# Mutating a nanobody against an eL8/eL30-family protein

The target is a ribosomal protein eL8/eL30/eS12/Gadd45 domain-containing protein from Eubacteriales, possibly just one domain of it.

Target sequence: MDVDRTENKNRVVGLREVLASLKEDKISKIYLAKDSDAAYKERVLTAALEKNVQVEVGGTSAEFAEKCGLAHNRASVVGVLKH

Starting nanobody: QVQLVESGGGVVQPGRSLRLSCAASGSISNIVRMGWYRQAPGKQRELVASITLIFNYINYADSVKGRFTISRDNSKNTMYLQMNSLKPEDTAVYYCYAWVDDSSGPVLLNPKLYWGQGTQVTVSS

Modelled complex:
Amino acid sequence: MDVDRTENKNRVVGLREVLASLKEDKISKIYLAKDSDAAYKERVLTAALEKNVQVEVGGTSAEFAEKCGLAHNRASVVGVLKH
Amino acid sequence: QVQLVESGGGVVQPGRSLRLSCAASGSISNIVRMGWYRQAPGKQRELVASITLIFNYINYADSVKGRFTISRDNSKNTMYLQMNSLKPEDTAVYYCYAWVDDSSGPVLLNPKLYWGQGTQVTVSS
């Protein structure tokens, strides 16, 4: 899982931020934790398919939170920004 | 390349049942989502039911919840729509569709959309 190679300024974290950035065509790739809720994953997949944006499913939300430096929150989805 | 062939449509009276089938062939190993849309004359195409295979997530349109059941037989690469308690409002052409991940690299979704040719369902007295 290459989420830890994405610099803080080159990513958005969380469903709301990823969906908003997808709508603005700012996302080049999405990482989606496999342990997240199925309805949550369905929302992400649906939005990504509409924008033809690649989704890599794998890892856990705890792993994402650790690699993104989120002390008390879990991160189930990370979007890589274009540029 | 994915080919989808629907069958099982017909004319039935209200309150009766039909079972639609969608047989998938070709490069089917990476199907991410399968499902059914329908379109009545003069209306927009609408989602009926879907299965997102990688999440085991089933979704139904509100108008068919409790009456329709989507299922899949992996050994036959066939998806089914069991339609019970049919109403005249269910009259439409029903289309099978599939989102297929056609990526060749790491596990990434690079979706392509495939449609069947449709099967007519008519519910009338």

The site on the target spans a helical surface (A38, A39, K41, E42, L45, T46, A48, L49), a loop (N52, V53, Q54) and strand residues (L32, V55, E56, V57).

All structures and binding effects here are computed, not measured. Numbering runs sequentially along each chain, with no antibody scheme. Each variant is built on and compared with the current lead, initially the starting nanobody.

## R33Y

The R33Y variant, modelled with the target, is seemingly a weaker binder. It trades a flexible, positive CDR1 side chain for a neutral ring. Neither it nor the starting nanobody has a reliable placement on the target, so contacts cannot explain the drop.

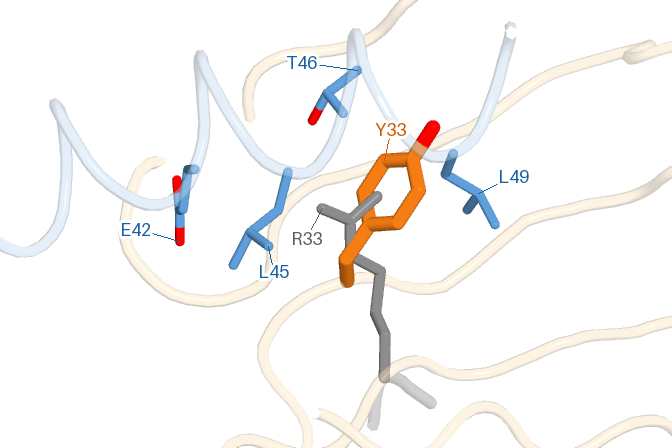
R33Y near target E42, L45, T46 and L49, with the old side chain in gray, the new one in orange and target residues in blue. Dashes in these pictures mark polar contacts in a single prediction; the text goes by what most predictions agree on, which may be fewer bonds.

## W99Y + V107R + L108Y + P111I

On a quick computational pass, these four CDR3 mutations seem to hurt binding. They alter aromatic size, charge and backbone freedom at once. The binding position stays uncertain, and no single mutation can be blamed.

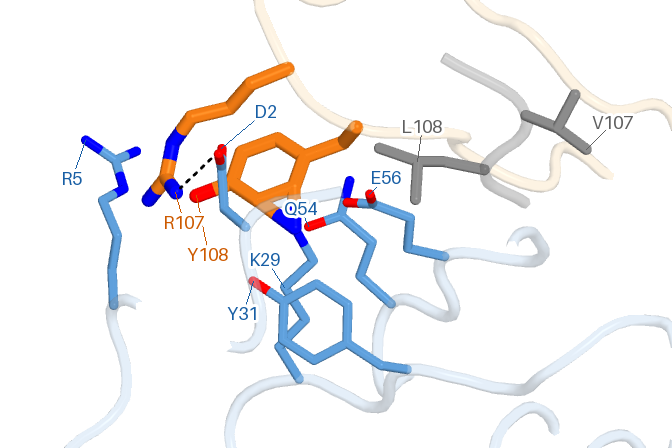
L108Y and V107R near target K29, Y31, Q54 and E56, with the old binder laid onto the new pose.

## V107N

The predicted binding outlook for V107N is neutral. Swapping a small hydrophobic CDR3 side chain for a polar amide leaves the complex just as ill-defined, and the current lead stays.

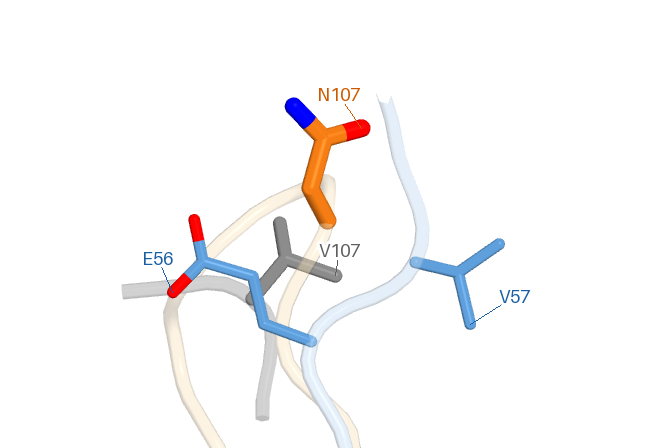
V107N near target E56 and V57.

## Y57T + L108F

Following Y57T + L108F, the complex is predicted to be less stable. CDR2 loses an aromatic ring and CDR3 gains one, but there are still no trustworthy contacts to interpret.

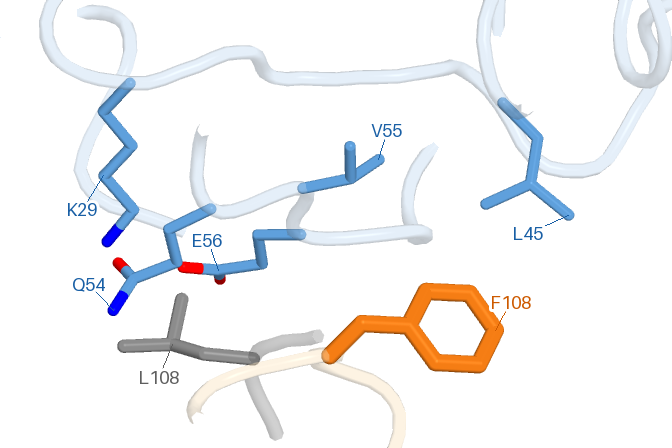
L108F near target Q54, V55 and E56.

## R33K + L109R

If R33K + L109R is introduced, binding is expected to improve. A well-defined complex appears for the first time. In CDR1, K33 forms a salt bridge with target E42 and a hydrogen bond to target T46. In CDR3, R109 rests against target Q54.

Lysine suits an acidic neighbour with a hydroxyl one helical turn away, and arginine plausibly suits a polar loop better than leucine does. Neither mutation is tested alone, so they share the credit. This variant becomes the current lead.

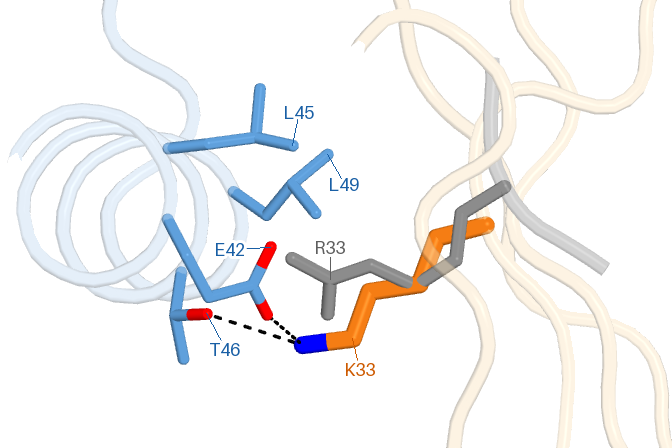
R33K near target E42, L45, T46 and L49.

## K33S

Predicted binding deteriorates sharply after K33S. The salt bridge to target E42 and hydrogen bond to target T46 go, along with any clear placement of the nanobody. Serine is short and uncharged, and tyrosine earlier lacked the charge too, suggesting that this position needs both reach and a positive tip.

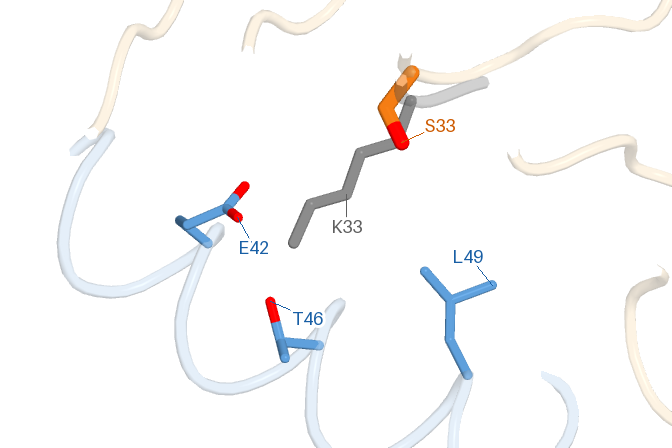
K33S laid onto the earlier design's pose, near target E42, T46 and L49.

## T52Y + P111Q

The modelled T52Y + P111Q variant is seemingly a much weaker binder. In the current lead, T52 in CDR2 sits against target E42 and hydrogen-bonds to it, while P111 in CDR3 touches target L49. The variant has no dependable pose. Tyrosine may crowd the glutamate, or glutamine may be a poor partner for the leucine.

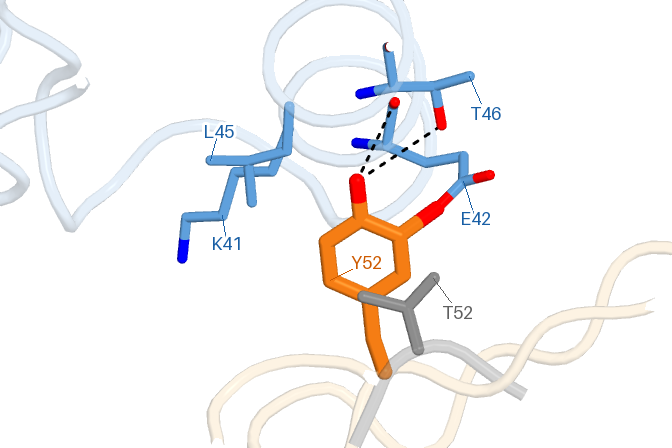
T52Y near target K41, E42, L45 and T46.

## T52R + W99V + V107F + P111M

At a glance, this set seems to hurt predicted binding badly, and the complex loses definition. It replaces T52, a partner of target E42, along with W99 and P111, which both cover target L49. V107 only grazes target Q54, V55 and E56 beforehand.

Arginine might look attractive beside a glutamate, but it needs far more room than threonine. Valine also offers much less surface than tryptophan. Either could contribute, though four simultaneous mutations leave the cause open.

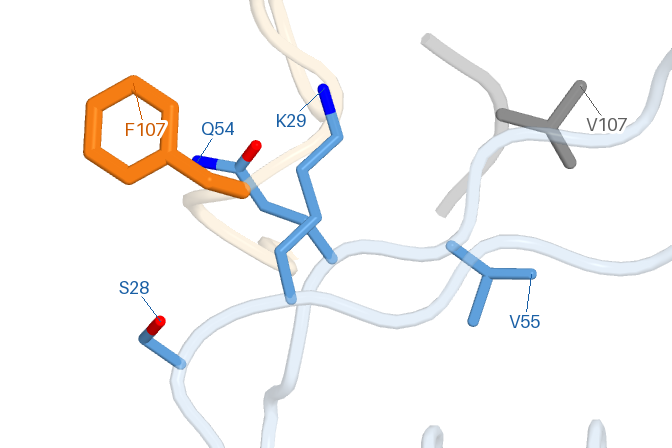
V107F laid onto the earlier design's pose, near target K29, Q54 and V55.

## Y57R + N110S

For Y57R + N110S, the computed outlook is strongly negative. The nanobody's Y57, in CDR2, lies across target A38, A39 and E42, whereas N110 in CDR3 merely brushes target N52. With both replaced, the nanobody no longer settles in one place. Exposed alanines make a good seat for a flat ring, so losing tyrosine is the likelier cause, though it is not isolated.

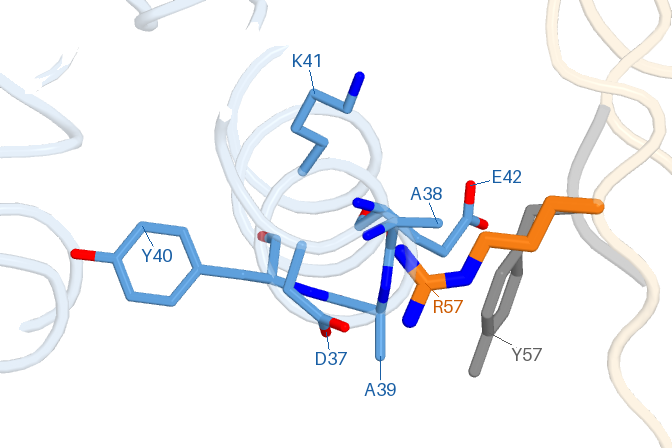
Y57R laid onto the earlier design's pose, near target A38, A39, K41 and E42.

## S50D

With S50D, the modelled complex is far less stable, and its geometry becomes uncertain. S50 in CDR2 makes only glancing contact with target E42, but aspartate would put a negative charge beside that glutamate. Repulsion is the natural inference, and a reminder that even a marginal contact can restrict what a position accepts.

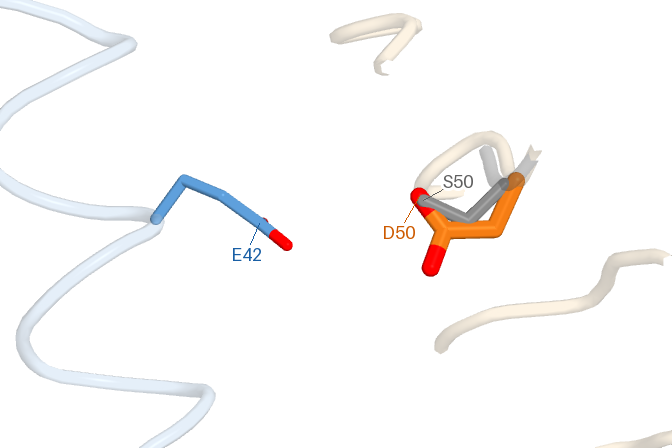
S50D laid onto the earlier design's pose, near target E42.

## F55M

Introducing F55M is expected to weaken binding. The nanobody's F55, in CDR2, nestles among target L32, K41, E42, L45 and V57, where helix meets strand. With methionine, the pose is no longer reliable. Hydrophobicity alone seems insufficient here, perhaps because a flexible chain fills the space less well than a rigid ring.

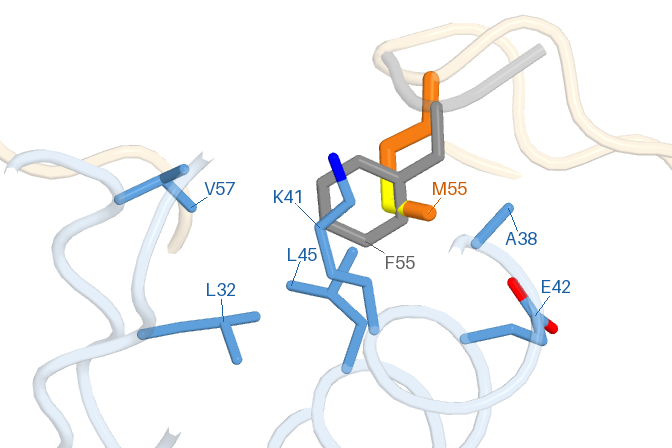
F55M near target L32, K41, E42, L45 and V57.

## P111F

Computed binding improves after P111F. Proline touches only target L49, while phenylalanine keeps that contact and reaches target N52. Elsewhere, the nanobody's K33 gains contact with target L49, and its V107 rests more firmly on target Q54. The larger ring probably covers the end of the helix more fully. This is the new current lead.

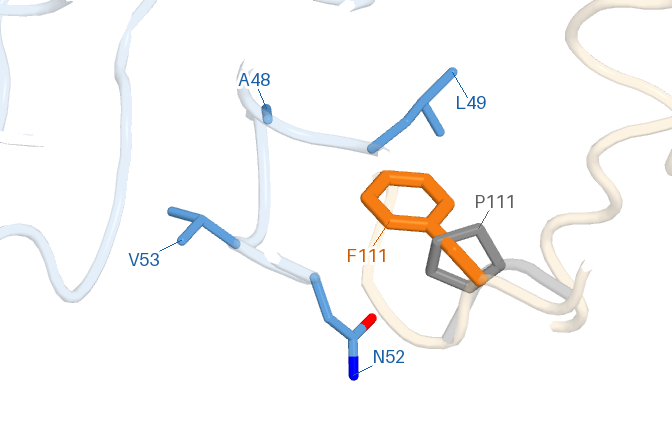
P111F near target A48, L49, N52 and V53.

## V32I

In the model, the V32I variant appears to be a stronger binder. The nanobody's V32, in CDR1, has no consistent target contact, and isoleucine just reaches target L49. Meanwhile, K33 loses its contact with target L49, and the nanobody's F55 loses target L32. These small shifts do not clearly explain the gain. V32I joins the current lead.

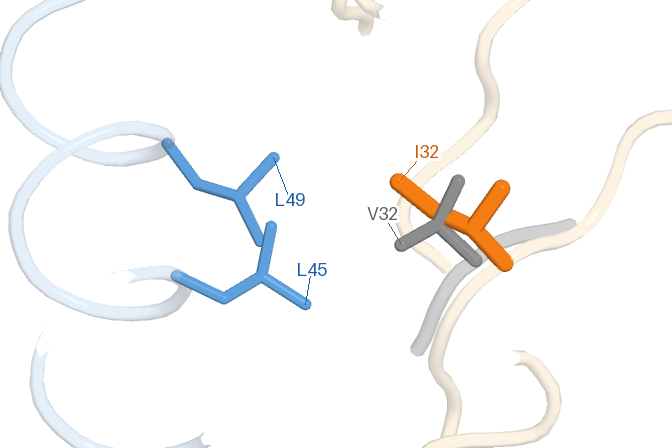
V32I near target L45 and L49.

## T52H

A first look at T52H suggests a large loss in predicted binding. Threonine's hydrogen bond and close fit with target E42 give way to an unresolved complex. Histidine can hydrogen-bond too, but like the tyrosine and arginine tried here, it is bulkier. This single mutation supports the idea that the position needs a small polar side chain.

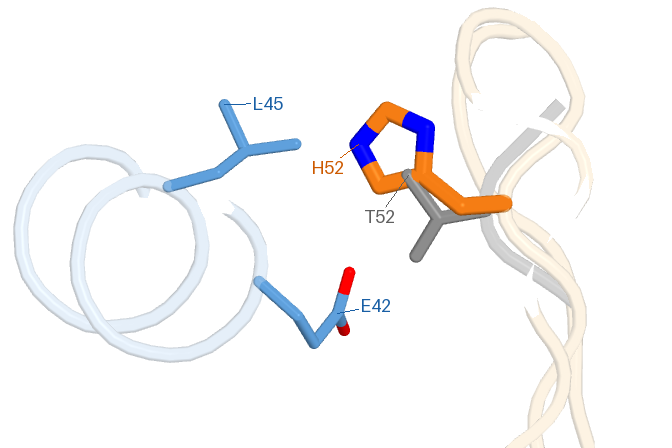
T52H laid onto the earlier design's pose, near target E42 and L45.

## F55Y + F111Q

The predicted outlook for F55Y + F111Q is very unfavourable, even though the pose remains interpretable. The nanobody's Y55 still touches target K41, E42 and L45. It adds hydrogen bonds to the E42 side chain and the backbone of K41 and E42, but loses target V57.

Q111 keeps target L49 and hydrogen-bonds to the backbone of target V53, but loses target N52. The nanobody's I54 also loses target L45. The new hydrogen bonds apparently fail to repay the lost packing and the cost of taking polar groups out of water. How the damage divides between the mutations is unknown.

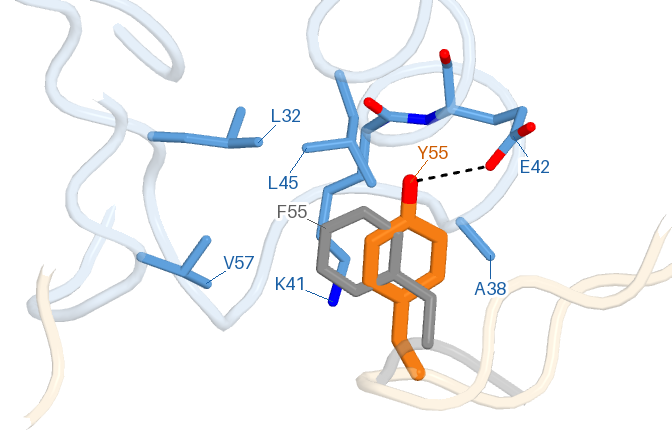
F55Y near target L32, K41, E42, L45 and V57.

## K33R + D101S + S104P + K112E

After K33R + D101S + S104P + K112E, the complex is computed to be more stable. R33 keeps the salt bridge to target E42 and the hydrogen bond to target T46, and now also lies against T46. The nanobody's F111 gains a backbone hydrogen bond with target N52, while its I54 loses contact with target L45.

The three CDR3 positions make no lasting target contact before or after, so any effect may come through loop shape or overall charge. No mutation can claim the gain alone, and all four are kept. Arginine's return at position 33 also suggests that the earlier improvement did not depend on lysine specifically.

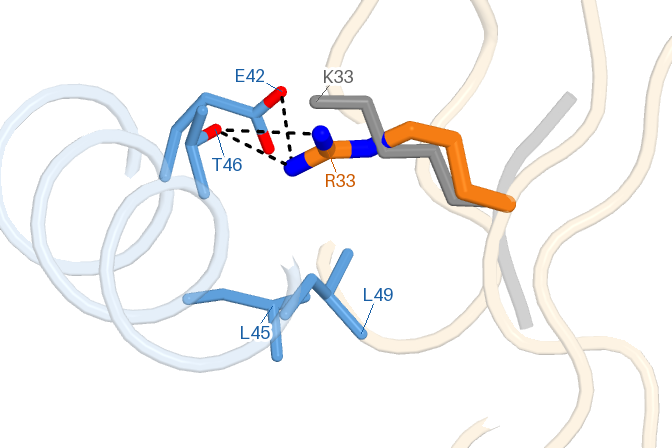
K33R near target E42, L45, T46 and L49.

## The resulting nanobody

This last variant is the best overall, with a confidently modelled interface and far better predicted binding than the start. Its net mutations are V32I + D101S + S104P + L109R + P111F + K112E.

Final sequence: QVQLVESGGGVVQPGRSLRLSCAASGSISNIIRMGWYRQAPGKQRELVASITLIFNYINYADSVKGRFTISRDNSKNTMYLQMNSLKPEDTAVYYCYAWVSDSPGPVLRNFELYWGQGTQVTVSS

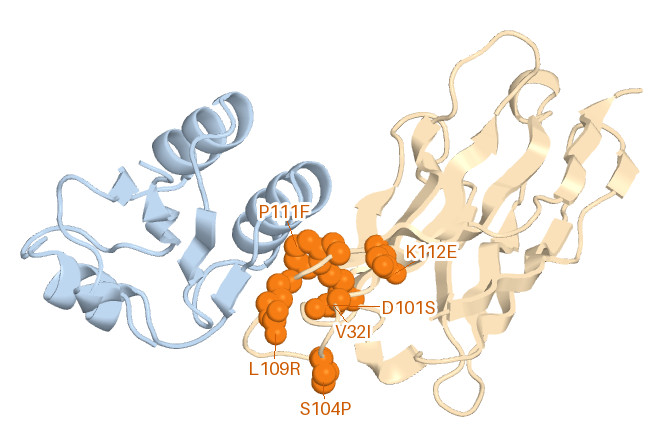
The whole final complex, with the target in pale blue, the nanobody in pale orange and side chains that differ from the start as orange spheres.

## What this target wants

Around target E42, the predictions favor a long, positive side chain at nanobody position 33, either lysine or arginine, that also reaches target T46. They favor compact threonine at nanobody position 52 as a second hydrogen-bond partner.

Aromatic rings cover much of the remaining site. The nanobody's F55 sits among target K41, E42, L45 and V57, and its Y57 covers target A38 and A39. Its W99 and F111 share target L49, with F111 extending to target N52. Isoleucine is preferred to valine at nanobody position 32, for unclear reasons.

Along the target's strand, CDR3 pairs backbone to backbone: P106 with target V57, and L108 with target V55. Beside these, the nanobody's V107 meets target E56 and its R109 meets target Q54, although their individual contributions are untested.

In the nanobody, the predictions argue against a neutral residue at 33, an acid at 50, bulk at 52 and methionine at 55. Combined mutations also caution against giving up the rings at 57 and 99, or trading the phenylalanines at 55 and 111 for more polar side chains.